# Nanobody replacements against a Nitratidesulfovibrio DUF3168 protein

The starting design is a 117-residue nanobody that sits against several loops and strands of a DUF3168 domain-containing protein from Nitratidesulfovibrio. The target sequence may cover only one domain.

Target: MSGVDFEQVMQAALAADAGVAGIVSRRIFPLSAPKGAPLPFITYQRVSGAPEAVLDGDAPCERISIQIDAWAKTYAEAKRLAKAVRGVMTGAEFAAELDEDRDLSDEEARVCRVSMDFIVWA

Starting design: EVQLVESGGGLVQPGGSLRLSCVGSGRSLKYSIMGWYRQAPGQEPEFLARIAGGVITKYADSVKGRFTISRDLAKSTVYLQMDYLKPEDTAVYYCNAFFPKTKESAWGQGTQVTVSS

This is the structural model for those sequences.
């Protein structure tokens, strides 16, 4: 499982999670949200993917770095959404590692964002 | 220190099925990549399947469509369901845990699978 296939599986898992869907419904977008998309929503993008030798033999694994942003009107809402996203990503399906996160705001746009970088091994 | 113990091997007729289990202990396997390998006498070890997390799998072409890897993270157990077995599948089957951050591996002792009339 690699490339577009991983992102599709990840997006589907986020959309199926009751905690995430209860906040954003189906608003989970690659790269950026469509113009006019209502808050809250999630965006995601692959930052990098690199093959690494992980087992004896010829079957390398891939280290995938993926950024997932939780966007909301308030800081509390963004943090709640980020927590739900983290639960899915670090749970049993993906066992992702949270590499770092950052709380961001844009006063002009009146939006809060929690940006999370996950490492997934595939 | 990680210990892996395989079970479920045995004698089966061609076309039959077996399910192997590998139970891990000693440390968390959450971030490990679990895999199955086999080795027949006089042959090189062969990769069969691996799983990362609960759903991220890869298979060797030789077993794709016949073998299925799965795991239960809560039970620290990985499984290999083997269907449509052939005499060529006769081998000792080994479980492996690989920890990508440290590049450490642990191996089980192996379980014999024999496919014969």
């Amino acid at each position: 499982m690699s490339g577009v296939d991983f992102e599709q599986v990840m997006q589907a898992a986020l959309a199926a999670d009751a905690g995430v869907a209860g906040i954003v419904s189906r608003r989970i977008f690659p790269l950026s949200a469509p113009k006019g998309a209502p808050l809250p929503f999630i965006t995601y993008q692959r930052v990098s993917g690199a093959p690494e030798a992980v087992l004896d033999g010829d079957a390398p694994c891939e280290r995938i770095s993926i950024q997932i942003d939780a966007w909301a009107k308030t800081y509390a809402e963004a943090k709640r959404l980020a927590k739900a996203v983290r639960g899915v990503m670090t749970g049993a399906e993906f066992a992702a590692e949270l590499d770092e996160d950052r709380d961001l705001s844009d006063e002009e746009a009146r939006v809060c964002r929690v940006s999370m970088d996950f490492i997934v091994w595939a | 220190e990680v210990q892996l113990v395989e079970s479920g091997g045995g004698l089966v007729q061609p076309g039959g099925s077996l399910r192997l289990s590998c139970v891990g202990s000693g440390r968390s396997l959450k971030y490990s990549i679990m895999g199955w390998y086999r080795q027949a006498p006089g042959q090189e070890p062969e990769f069969l399947a691996r799983i990362a997390g609960g759903v991220i799998t890869k298979y060797a072409d030789s077993v794709k469509g016949r073998f299925t890897i799965s795991r239960d993270l809560a039970k620290s157990t990985v499984y290999l369901q083997m269907d449509y077995l052939k005499p060529e599948d006769t081998a000792v089957y080994y479980c492996n845990a690989f920890f990508p951050k440290t590049k450490e591996s642990a191996w089980g002792q192996g379980t014999q699978v024999t496919v014969s009339s």

All structures and outcomes here are computed by a structure prediction model, and none is measured. Numbering runs sequentially along each chain, without an antibody numbering scheme.

In CDR2, binder G54 and V55 form backbone hydrogen bonds with the target's A92–E93 segment, while I56 rests against target M1, F6, F94 and A122. Binder I33 and R50 meet target C61, and binder K30 and Y31 reach target T90 and A95. CDR3 covers target V54, L55 and W121. Each trial is compared with the parent, the best design up to that point, and all replacements are in the binder.

## Contacts around target C61 and W121

In trial 1, Y31F/R50Y underperforms the parent in silico. The pair removes a hydroxyl from the ring lying against target A95, along with the arginine that hydrogen-bonds to the backbone of target P60 and A122. The variant cannot be placed reliably, and the two effects cannot be separated.

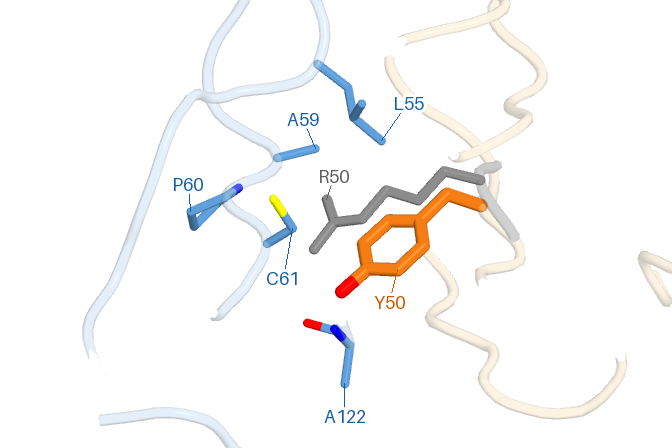
R50Y near target P60, C61 and A122, with the old side chain gray, the new one orange and target residues blue. Here and below, any dashes link polar atoms that lie close in one sampled model; a bond that most other predictions lack is treated as absent in the text.

Trial 2, P100S/K101Q, comes out behind in the prediction. The parent's proline contacts target W121, and its lysine forms a salt bridge with target E97. Losing the nonpolar ring or the charge could be responsible, but the new pose is too uncertain to tell.

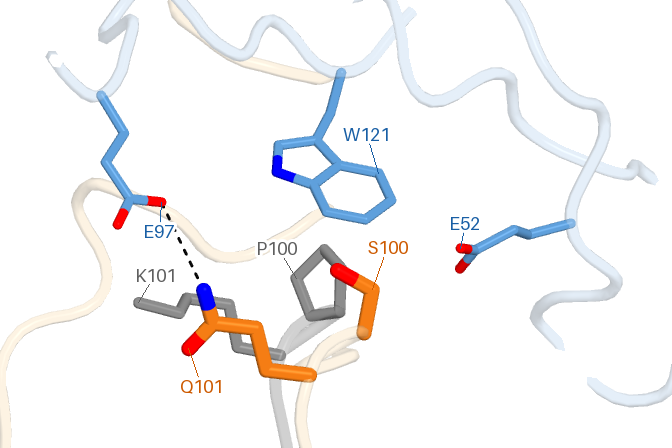
P100S/K101Q with target E52, E97 and W121.

With I33L, trial 3 is level with the parent, which is retained. Leucine meets target C61 as isoleucine does, suggesting that either branching pattern suits this nonpolar contact.

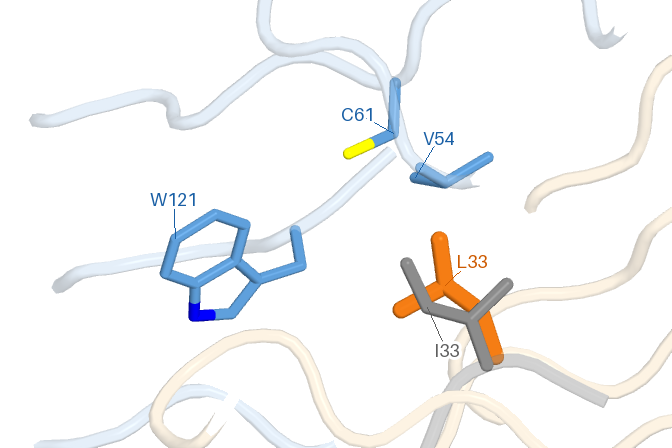
I33L beside target V54, C61 and W121.

G53D/F98Y, in trial 4, falls far behind in the prediction. Binder G53 only grazes target residues 92–95, while F98 lies against target V54 and L55. No dependable pose emerges, although aspartate would plausibly be unwelcome near the acidic target E93.

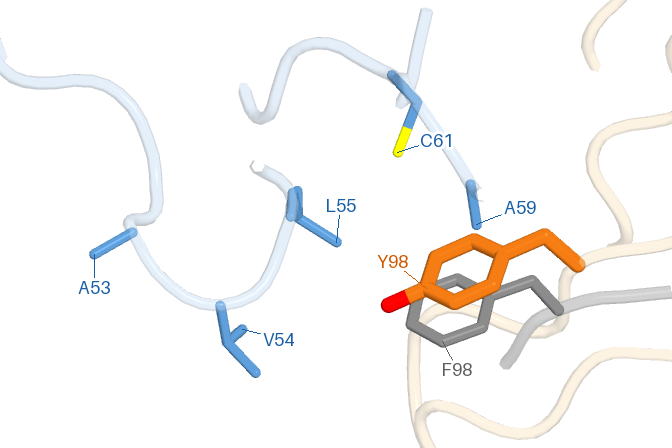
F98Y near target V54, L55 and C61.

Trial 5 combines R50Y/I56W and underperforms by a wide margin in silico. Large rings replace both the hydrogen-bonding arginine and the isoleucine nestled against target F6 and F94. Crowding is possible, but the binder's position is unresolved.

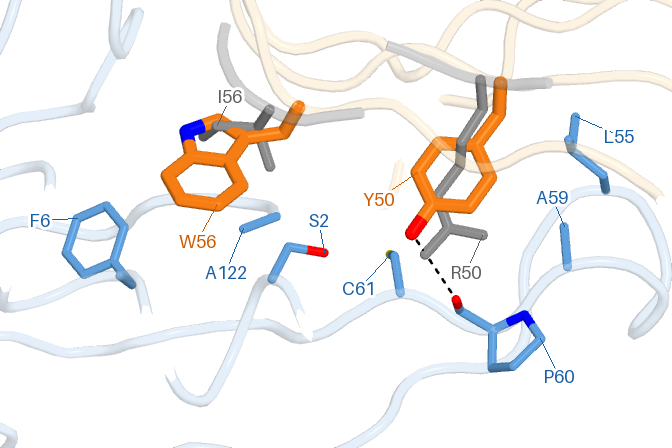
R50Y/I56W with target F6, P60, C61 and A122.

For K58A/F98Y, trial 6 predicts essentially no change, and the parent stays. Binder position 58 has little contact either way. The tyrosine keeps target V54 and adds a hydrogen bond to target E52, while binder W107 takes over the contact with target L55. Tolerance of F98Y here points to G53D as the likelier problem in trial 4.

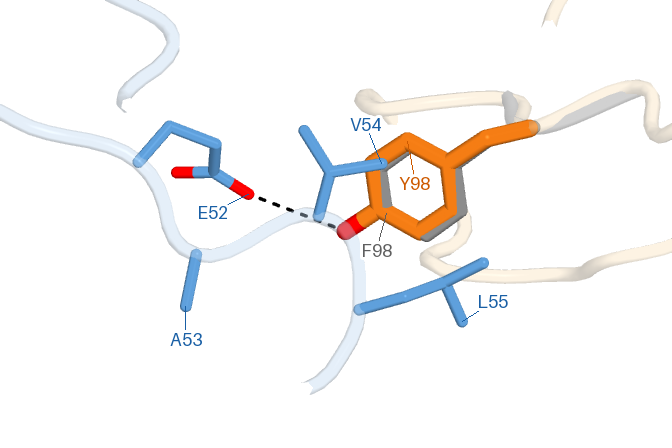
F98Y among target E52, V54 and L55.

I33H underperforms in silico in trial 7. Histidine keeps target C61 and gains both packing and a hydrogen bond with target W121, and binder K58 bonds to the backbone of target P60. However, binder V55 loses its backbone bond to target E93. That loss, or a polar ring in a nonpolar patch, may outweigh the additions.

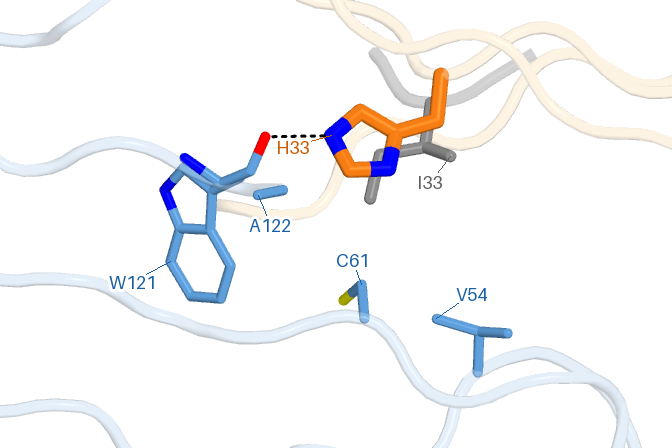
I33H beside target C61, W121 and A122.

## The target's 90–97 segment and the flanking contacts

Trial 8 introduces G53E/P100T and comes out behind in the prediction, with no reliable pose. It again puts an acid near target E93 and a small polar residue in place of the proline on target W121. Either could contribute.

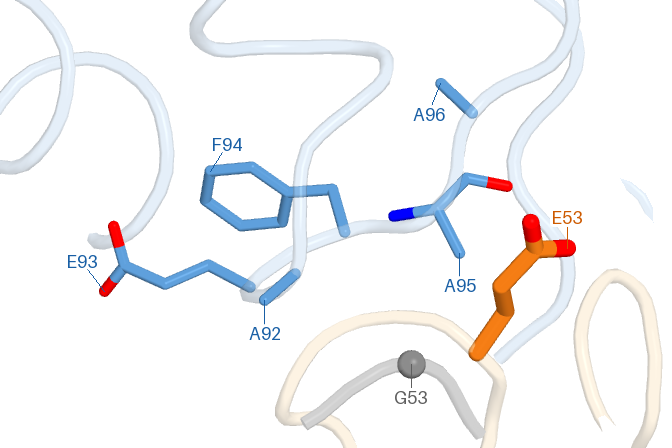
G53E near target A92–A96, with the variant laid onto the parent's pose.

K30R, in trial 9, performs about as well as the parent and is not kept. Arginine preserves the hydrogen bond to the backbone of target T90, so either basic side chain appears able to supply it. Packing of this residue on target A95, and of binder F98 on target L55, is lost at no evident cost.

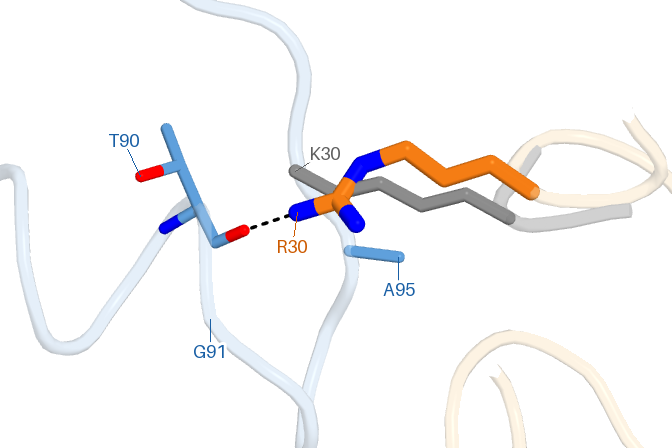
K30R with target T90, G91 and A95.

In trial 10, F98G leaves the prediction about unchanged, so the parent stands. Removing the ring nearly abolishes this residue's contact with target V54 and L55. Binder I33 now reaches target V54 and W121, and binder A52 also meets that tryptophan, which may compensate.

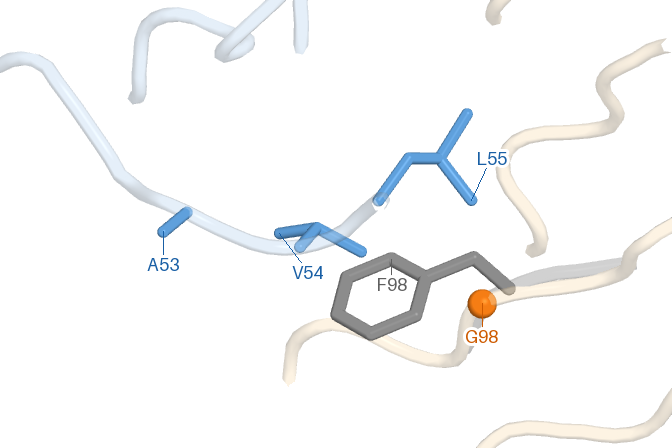
F98G near target A53, V54 and L55.

Trial 11, R50K, also ties with the parent and is set aside. Lysine makes only glancing contact, giving up the hydrogen bonds to target P60 and A122, while binder F98 gains contact with target C61. The arginine's bonds therefore seem dispensable, at least when the positive charge remains.

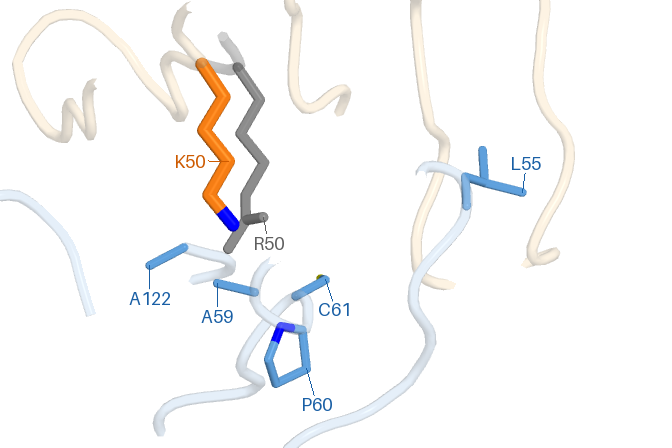
R50K near target P60, C61 and A122.

## CDR1 and CDR3 at the target's strands

I33M/P100F outperforms the parent in silico in trial 12 and is carried forward. Methionine contacts target V54 as well as C61, and phenylalanine contacts target C61 as well as W121. Binder I56 loses target M1, and binder F98 loses target L55. Fuller coverage of this hydrophobic patch probably explains the gain, although neither replacement is tested alone.

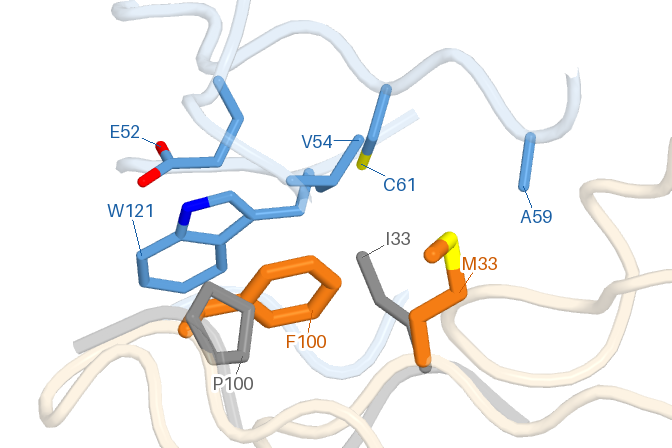
I33M/P100F against target V54, C61 and W121.

Trial 13 makes the replacement K103R and comes out behind in the prediction. Lysine only brushes target E52, whereas arginine forms a salt bridge with it. The contacts do not explain the decline.

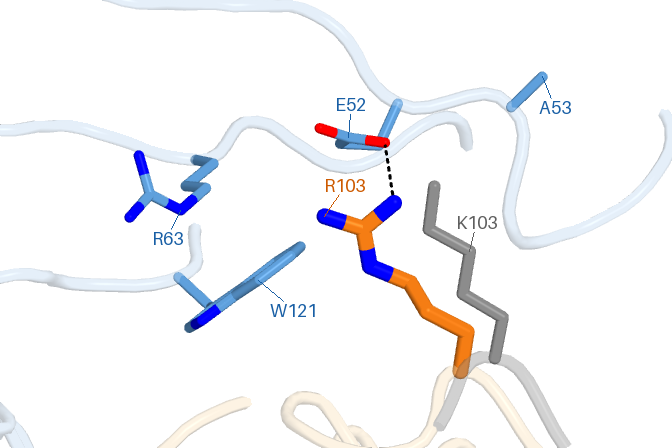
K103R with target E52, R63 and W121.

## CDR2 and its neighbours

With G54T, trial 14 comes out ahead in the prediction and becomes the parent. Threonine keeps the backbone hydrogen bonds to target A92 and E93 and adds packing on the alanine. Binder M33 gains target W121 and A122, and Y31 gains target A95. Binder K30 loses target A95, while Y31 and K101 lose target E97, including the salt bridge. Threonine favors an extended backbone and may steady the pairing between the chains.

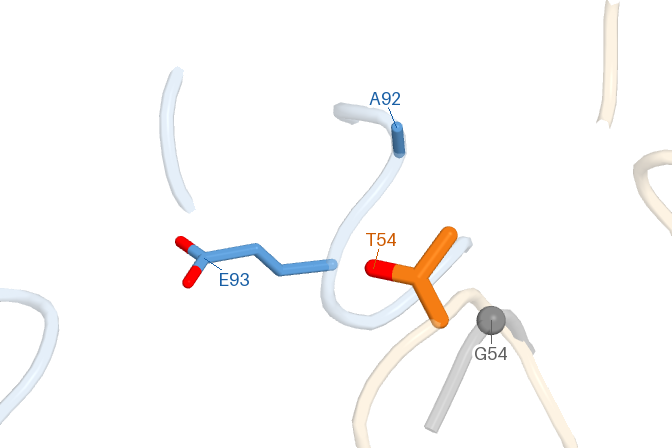
G54T alongside target A92 and E93.

In trial 15, K30I/M33D heavily underperforms in silico, and its pose is uncertain. Isoleucine cannot supply the lysine's hydrogen bond to target T90, and aspartate brings a charge to where methionine meets target C61, W121 and A122. Both changes are plausibly costly.

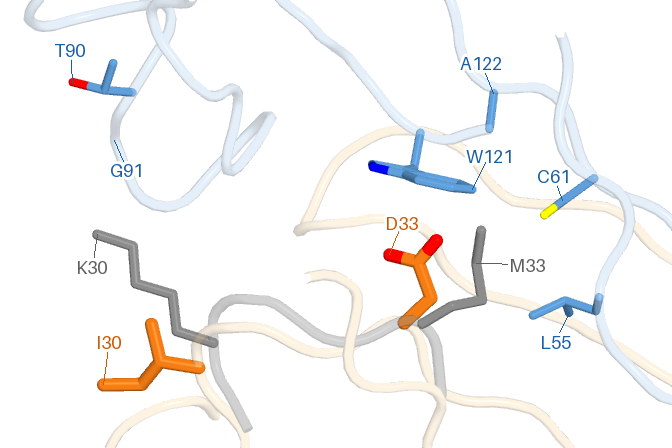
K30I/M33D near target C61, T90, W121 and A122, with the variant laid onto the parent's pose.

T54V/I56G lands far behind in the prediction in trial 16. The new valine preserves both backbone bonds and packs on target E93 instead of A92. Glycine gives up the packing on target F94 and A122, binder M33 loses target W121 and A122, and binder V55 loses its packing on target E93. Emptying position 56 is the likelier cause, though it is not isolated.

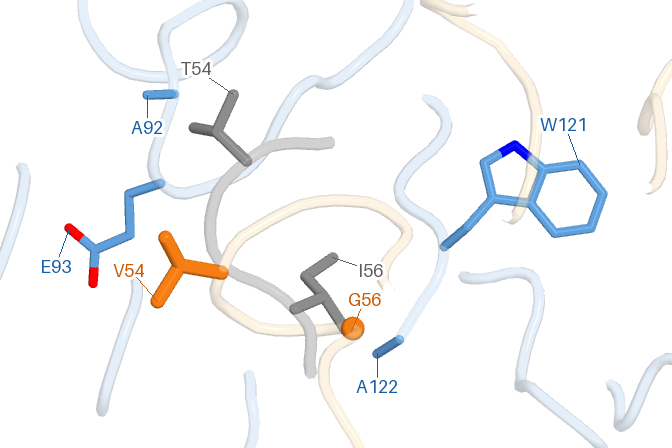
T54V/I56G near target A92, E93, W121 and A122, with the parent laid onto the new pose.

Trial 17, R50V/G53M, underperforms markedly in silico and gives no trustworthy pose. Valine removes the charge and reach of the arginine at target P60, while methionine adds bulk beside target residues 92–95. Acidic and neutral replacements of binder G53 have now all accompanied losses, suggesting limited room, although each has a partner replacement.

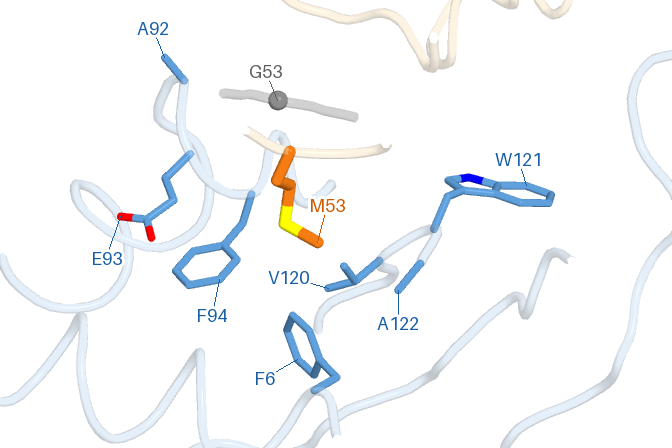
G53M among target F6, E93, F94 and W121.

In trial 18, I56L/K58A outperforms the parent in silico and is kept. Leucine retains target F94 and A122 and adds target F6. The lysine has no consistent contact, and the alanine only skims target M1–G3. Binder T57 and Y59 gain backbone hydrogen bonds to target V4 and S2, respectively, and binder F47 meets target M1. A better-fitting leucine, a shorter side chain at 58, or both may let the target's N-terminus pair with the binder.

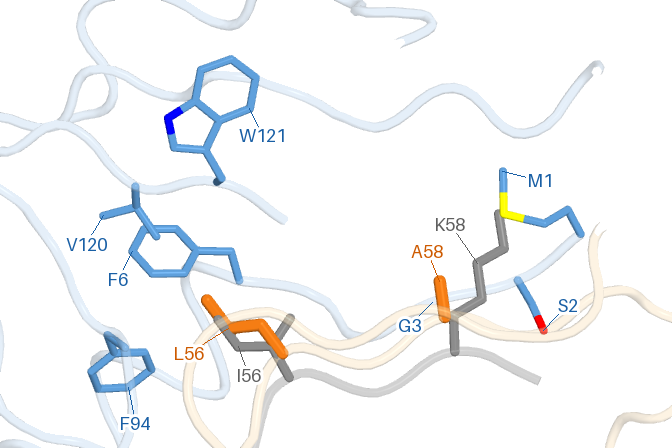
I56L/K58A with target M1, S2, G3, F6 and F94.

## The complete interface

The best design carries I33M/G54T/I56L/K58A/P100F. It comes out far ahead of the starting design in the prediction, and its interface is modelled with confidence.

Final design: EVQLVESGGGLVQPGGSLRLSCVGSGRSLKYSMMGWYRQAPGQEPEFLARIAGTVLTAYADSVKGRFTISRDLAKSTVYLQMDYLKPEDTAVYYCNAFFFKTKESAWGQGTQVTVSS

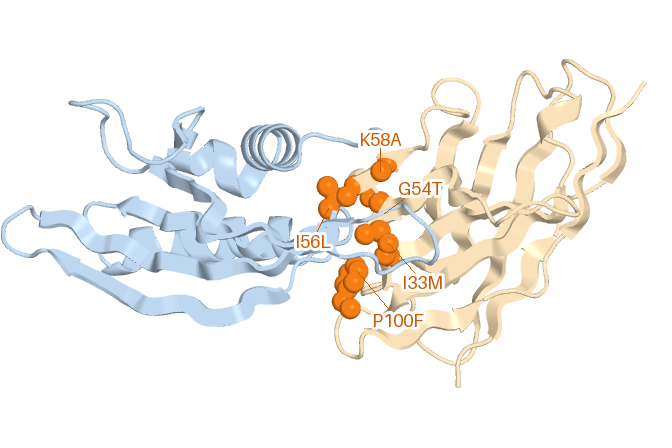
The final complex, with the target pale blue, the binder pale orange and side chains that differ from the start shown as orange spheres.

The predictions favor backbone pairing on both sides of a hydrophobic anchor. Binder T54 and V55 pair with target A92 and E93, while binder T57 and Y59 pair with the target's N-terminus, which binder F47, D61 and K64 also contact. Between them, position 56 appears to need a medium aliphatic side chain, such as leucine, against target F6, F94 and A122. Threonine is favored over glycine at binder 54, and alanine suits 58 alongside that leucine.

The patch around target C61 and W121 favors nonpolar coverage, best supplied here by binder M33 and F100 together. Lysine and arginine both serve at binder positions 30 and 50, and position 98 tolerates even glycine in the starting design.

The predictions argue against histidine at binder 33 and arginine at 103. Paired replacements also warrant caution over aspartate at 33, any side chain at 53, glycine or tryptophan at 56, small polar residues at 100, and loss of the positive charge at 30 or 50. Added side-chain hydrogen bonds and salt bridges bring no predicted gain in these trials, whereas the improvements accompany broader nonpolar packing and preserved or extended backbone pairing.